# Replacing side chains in a glutaminase minibinder

The target is a glutaminase from Microbacteriaceae: MVDEVEADLAELLQRTIAALEASGAHDEALGEYRRKKGLLGLGGSVVLVPVGRAWRVGRLLLTRDGRIFDVGTTTRAVDPRHPNYQSVSGEDRRDDRRAAFEGDFAEGEVVNHDFTPIAVDAQALSAGSGPLSVQDGRLVIEWAKGQKAVPLAGYLVERVALLRKRDGWDEPDMAG

The starting binder has 63 residues: EVILFFDGYKAYYKRKGDNYYMFFEHGDTLYELRYDAEDDDEDLTESEIIDKLLIVMVSIIER

The site combines the target's arginines R56, R76, R93, R97 and R159 with its hydrophobic W143 and L162 and acidic E158. The binder meets it with its first strand, a loop and a helix.

Computation supplies every structure here and every verdict on whether binding rises, falls or holds; nothing is measured. Each variant is compared with its parent, the best design so far. Residues are the binder's unless assigned to the target.

## Variant 1

Strand residue R15 has no steady contact, and loop residue L44 grazes target R76. What do R15S and L44R do?

The variant ranks lower. S15 stays free, R44 only brushes target T74 and R76, and D7 leaves target V150. Added positive charge may suit this arginine-rich patch poorly.

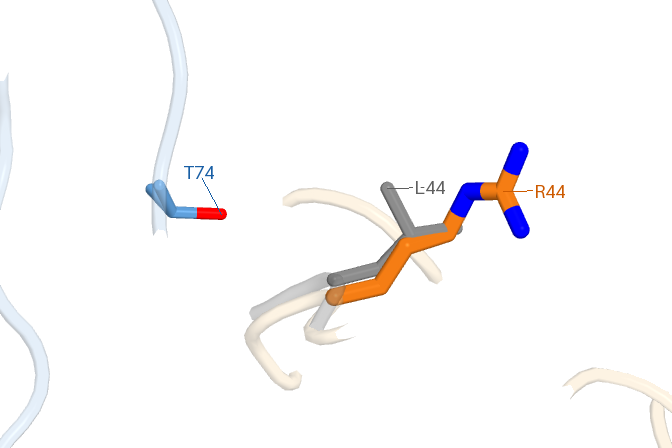
L44R near target T74, with the old side chain gray, the new one orange and target residues blue. Here and below, any dashes link polar atoms that lie close in one sampled model; the description keeps to bonds found in a majority of the models.

## Variant 2

Strand residue F6 rests on target W143, while loop residue D43 lies against target R76 and forms a salt bridge with target R97. How do F6M and D43G fare?

They are expected to hurt. M6 still reaches the tryptophan, but glycine gives up the salt bridge and most of the packing, the likelier cost.

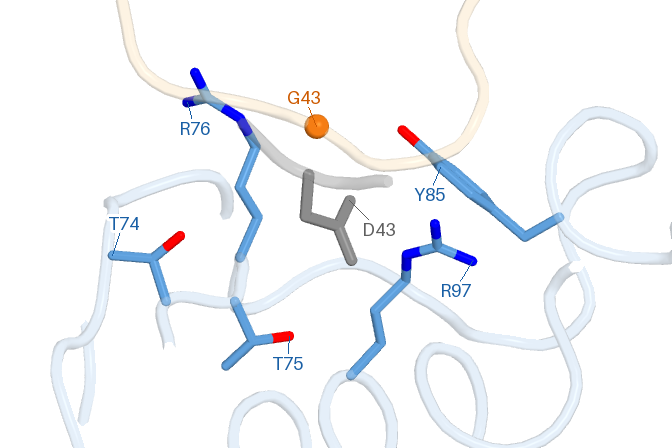
D43G with target T74, R76 and R97.

## Variant 3

In the helix, I50 contacts target L162 and L54 contacts target W143. What follows from I50V and L54F?

Binding is predicted to diminish. Both positions keep their partners, and Y13 and R15 gain packing, so the contacts leave the decline unexplained.

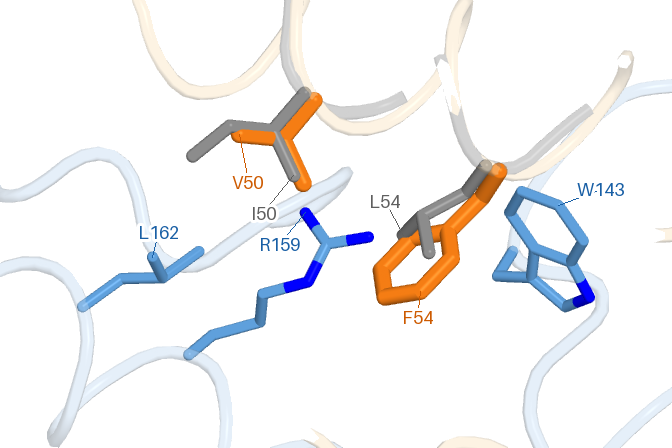
L54F and I50V with target W143, R159 and L162.

## Variant 4

Strand residue E25 has no steady partner, and helix residue I55 sits against target W143 and A144. What happens with E25K and I55K?

The variant ranks far lower. The binder shifts, and K55 retains only the tryptophan, while K25 remains free. Lysine's charge probably fits this nonpolar patch badly.

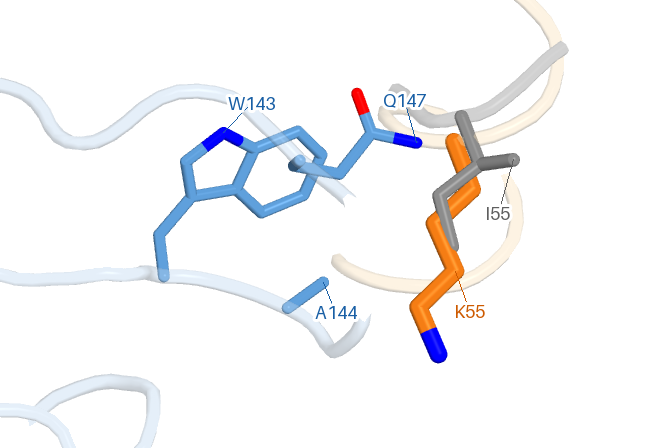
I55K with target W143, A144 and Q147.

## Variant 5

Strand residue F5 skims target E158, loop residue T45 contacts target R56 and V110, and D43 and I55 sit as before. How do F5I, D43L, T45Y and I55Q compare with the parent?

They are expected to hurt badly. No reliable binding arrangement emerges, so new contacts cannot be read. Removing both the acid at 43 and the hydrophobic side chain at 55 may contribute.

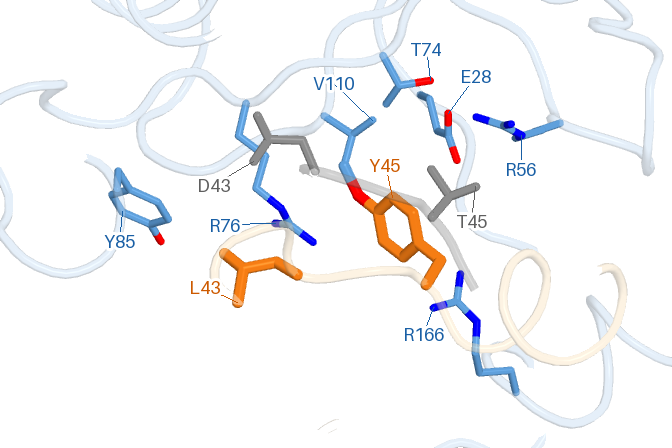
T45Y and D43L with target R56, R76 and V110.

## Variant 6

Loop residue D7 touches target V150, while D39 has no steady contact. What if F5I accompanies D7E, D39E and D43E, which lengthen three acids?

Predicted binding diminishes sharply, again without a dependable placement. Keeping the charges is not enough here, although F5I, shared with variant 5, could also be responsible.

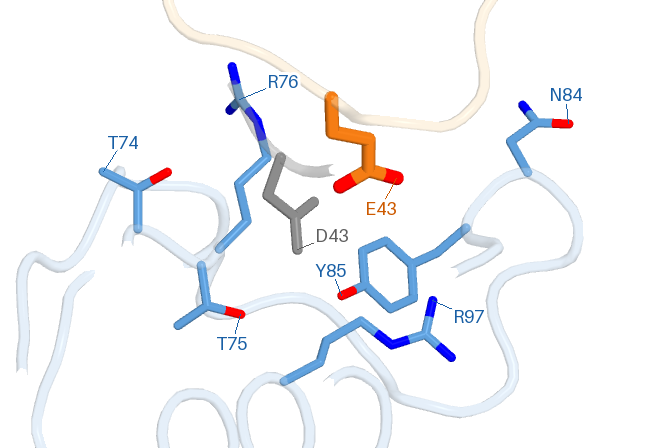
D43E with target T74, R76 and R97.

## Variant 7

Strand residue Y13 grazes target L162, loop residues D41 and E42 graze target R93, and T45 lies on target R56 and V110. Where do Y13W, D41N, E42D and T45S rank?

They rank lower. N41 makes backbone hydrogen bonds to target R93 and R97, D42 pairs with target R93, and S45 hydrogen-bonds to target R56. However, W13 has no steady partner, the contact with target V110 disappears, and R15 approaches the like charge of target R166. These costs may outweigh the polar gains.

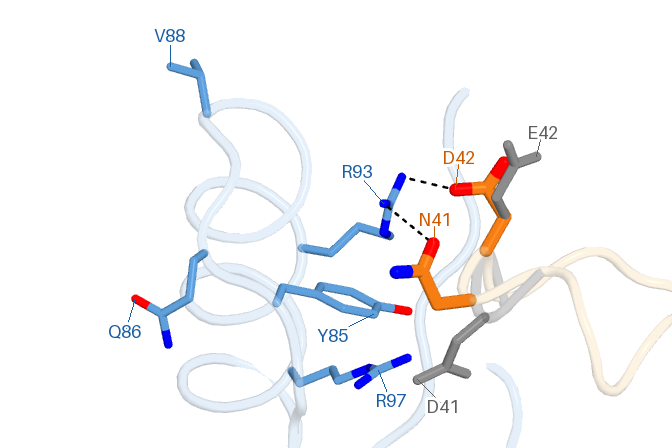
D41N and E42D with target Y85, R93 and R97.

## Variant 8

Helix residue S47 touches target R56 and hydrogen-bonds to target R159. F6 and I50 contact target W143 and L162 respectively, and strand residue K16 is free. What comes of F6L, K16R, S47M and I50V?

They are predicted to boost binding, and this variant becomes the parent. M47 spreads across target R56, G58, R159, L162 and L163. L6 reaches target W143 and V150, V50 keeps its partner, and R16 brushes target D173. E48 also gains a salt bridge to target R56. Broader packing plausibly helps, but no single replacement can take the credit.

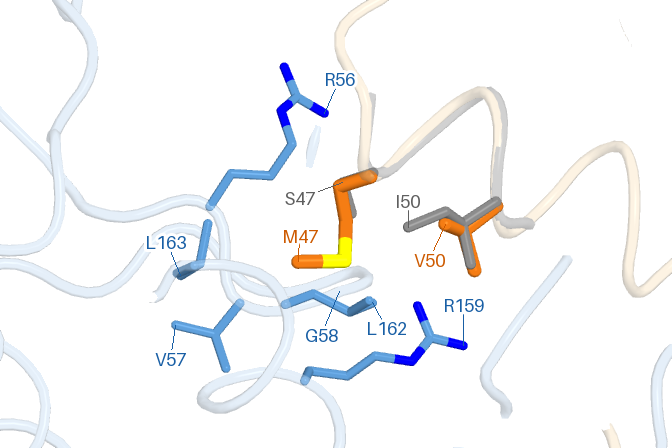
S47M and I50V with target R56, G58, R159, L162 and L163.

## Variant 9

F5 now makes a backbone hydrogen bond to target E158, while helix residue E46 has no steady contact. What is the effect of F5H and E46Q?

The pair is expected to help and is carried into the new parent. H5 keeps the backbone bond and adds packing and further hydrogen bonding to target E158. Q46 hydrogen-bonds to the backbone of target L162. Both new side chains can donate hydrogen bonds, unlike the old ones, which may explain the gain.

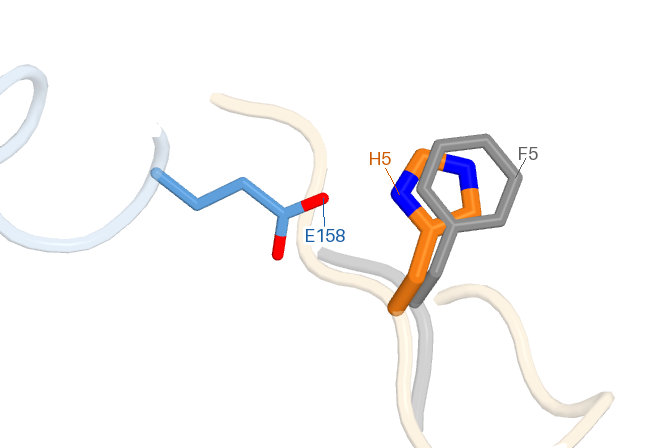
F5H with target E158.

## Variant 10

Strand residue V2 contacts target L162, D7 skims target K148 and V150, and R15 skims the target loop around W169. D41 now forms a salt bridge with target R93 and a backbone bond with target R97. How do V2E, D7E, R15A and D41Q perform?

The variant ranks much lower, and the binder moves. E2 and A15 lack steady contacts, Q41 loses the salt bridge, and E7 pairs with target R159 but crowds the like-charged target E158. H5 and L6 lose packing, suggesting that the strand is dislodged.

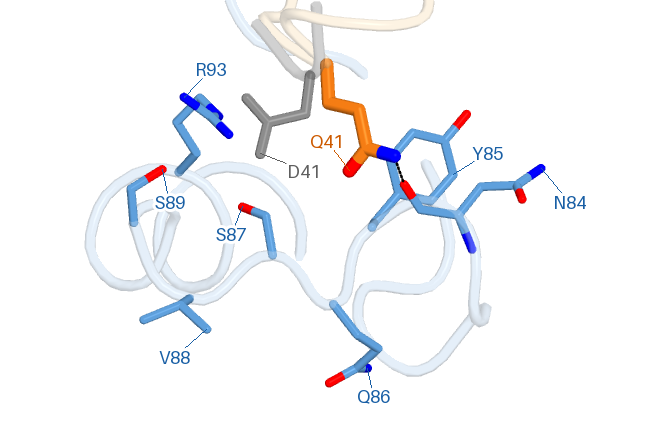
D41Q with target Y85, S87 and R93.

## Variant 11

D41 engages target R93 and R97, and T45 rests on target V110. What do D41E and T45I change?

Predicted binding is about the same, so the parent stays. E41 loses its bonds, I45 adds packing on target R56, and D43 switches its salt bridge from target R97 to R76. Gains and losses may cancel.

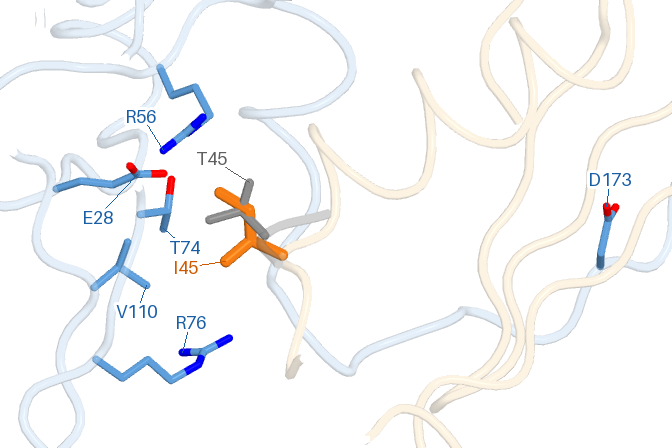
T45I with target R56, R76 and V110.

## Variant 12

Y13 lies on target L162, R15 grazes target W169, and helix residue V58 grazes target W143 and Q147, while E62 is free. What results from Y13V, R15Y, V58F and E62K?

The variant ranks level with the parent, which is kept. V13 holds the same partner, Y15 settles on target W169, F58 settles on target W143, and K62 remains free. Extra aromatic contact at these edges seems to offer little net benefit.

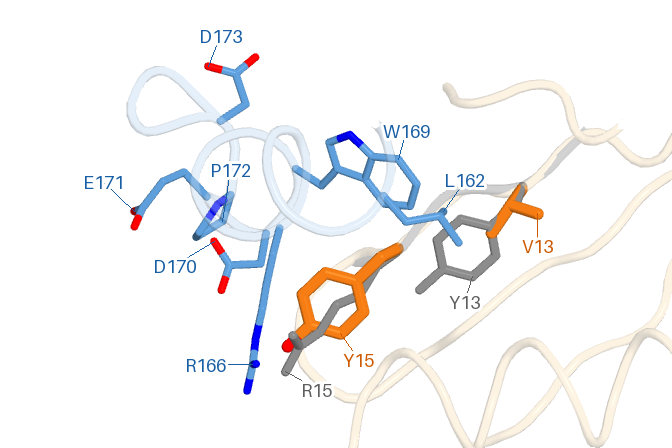
R15Y and Y13V with target L162 and W169.

## Variant 13

D7 lightly touches target K148 and V150, and M47 covers the patch around target R159. What happens with D7G and the reversion M47S?

Binding is expected to hold roughly steady, and the parent is retained. G7 skims target V150. S47 recovers its hydrogen bond to target R159, perhaps offsetting lost packing and the loss of E48's salt bridge. Methionine therefore appears dispensable.

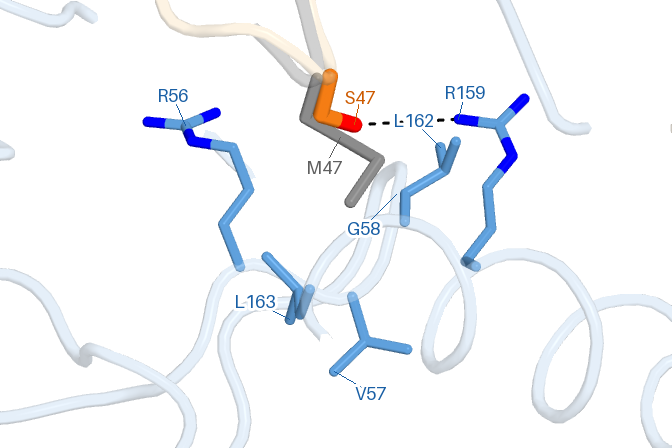
M47S with target R56, R159 and L162.

## Variant 14

Q46 bonds to the backbone of target L162, next to the broadly packed M47. How do Q46E and M47E fare?

They are predicted to diminish binding greatly. E46 loses that bond. E47 gains a salt bridge to target R159 and a hydrogen bond to the backbone of target G58, but these may not repay the cost of stripping water from a partly buried acid.

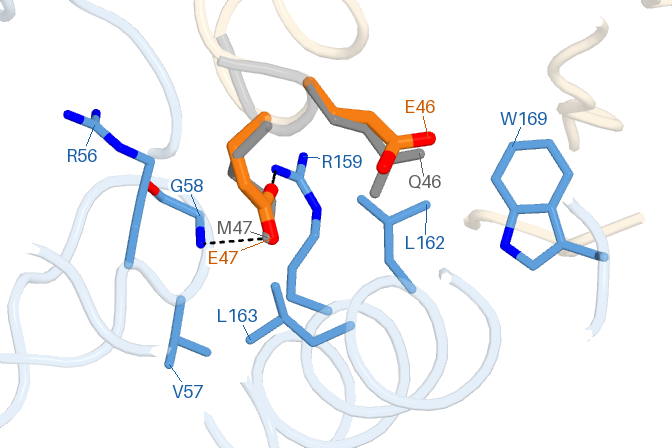
M47E and Q46E with target G58, R159 and L162.

## Variant 15

R16 has no steady contact, D43 pairs with target R97, and V50 contacts target L162. Helix residue E48 pairs with target R56 and hydrogen-bonds to target T74. What about R16K, D43N, E48F and V50D?

The variant ranks far lower and has no trustworthy placement. Removing acids that face arginines and putting a charge against leucine are both plausible causes.

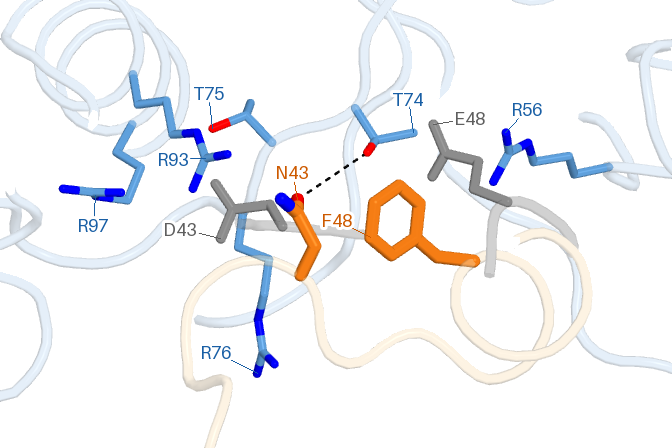
D43N and E48F with target R56, T74, R76 and R97.

## Variant 16

M47 lies across the patch around target R159, and V58 brushes target W143 and Q147. What if M47E comes with V58I?

The pair is expected to hurt severely. I58 packs against the tryptophan. E47 repeats its polar bonds from variant 14 but no longer packs on target L162 or L163. Since Q46 is retained here, glutamate at 47 is the likely common problem.

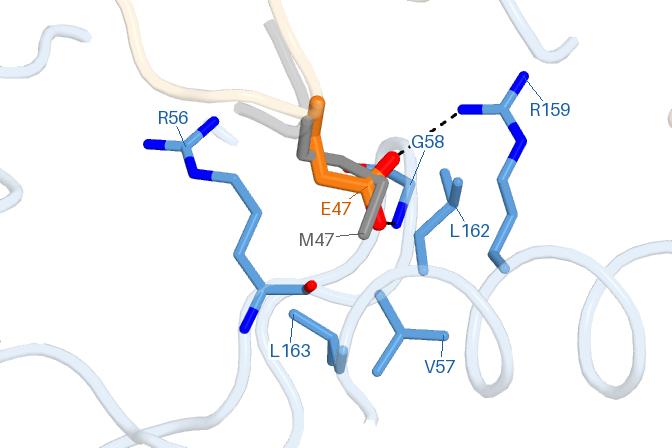
M47E with target G58, R159, L162 and L163.

## Variant 17

Terminal E1 is free, R15 skims the target loop around W169, M47 packs around target R159, and E48 bonds to target R56 and T74. Where do E1Q, R15D, M47L and E48L lead?

Predicted binding diminishes steeply, and the binder shifts. Q1, D15 and L47 make only glancing contacts. L48 packs on target R56 and G58 but cannot reproduce glutamate's bonds, which may have helped position the helix.

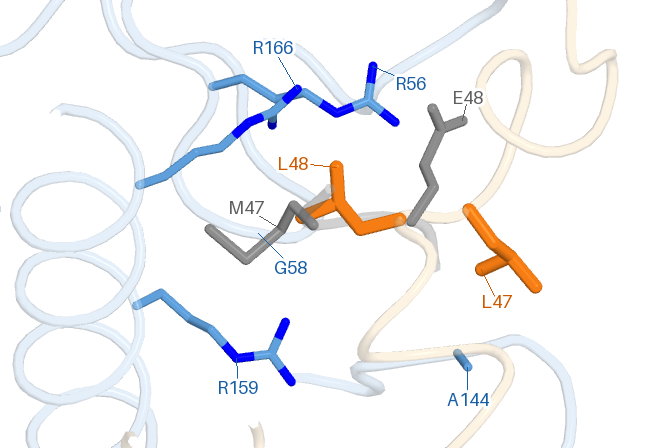
M47L and E48L with target R56, G58 and R159, the old binder being overlaid on the new pose.

## The resulting design

Variant 9 is the best overall, ranking far above the start with a confidently predicted interface. It carries F5H, F6L, K16R, E46Q, S47M and I50V.

Its sequence is: EVILHLDGYKAYYKRRGDNYYMFFEHGDTLYELRYDAEDDDEDLTQMEIVDKLLIVMVSIIER

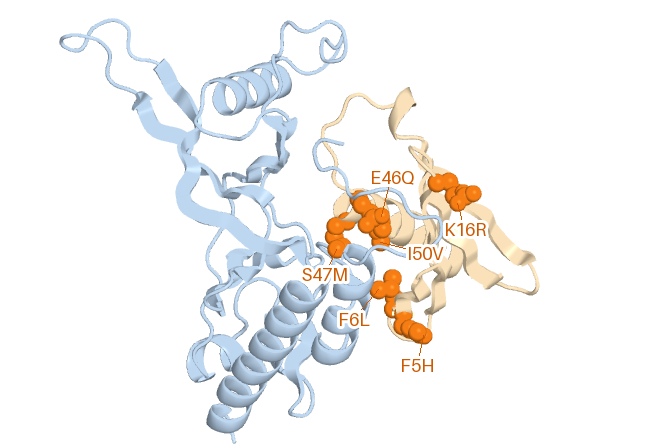
The final complex, with the target pale blue, the binder pale orange and side chains that differ from the start as orange spheres.

## What this target wants

The predictions favor hydrophobic side chains against the target's nonpolar patches: V2, L4, Y13 and V50 on target L162, and L6, L54 and I55 on target W143. They also favor acids facing its arginines: D41, D43, E48 and D51 meet target R93, R97, R56 and R159 respectively. Every variant replacing D43 or E48 ranks lower, while D41 appears more forgiving.

Hydrogen-bond donors are favored as a pair, with H5 at target E158 and Q46 at the backbone of target L162. Position 47 accommodates methionine or serine.

The predictions argue against glutamate at 47, despite its salt bridge, and more tentatively against charges at 2, 50 and 55. Because replacements always come in groups, these single-position preferences remain inferences.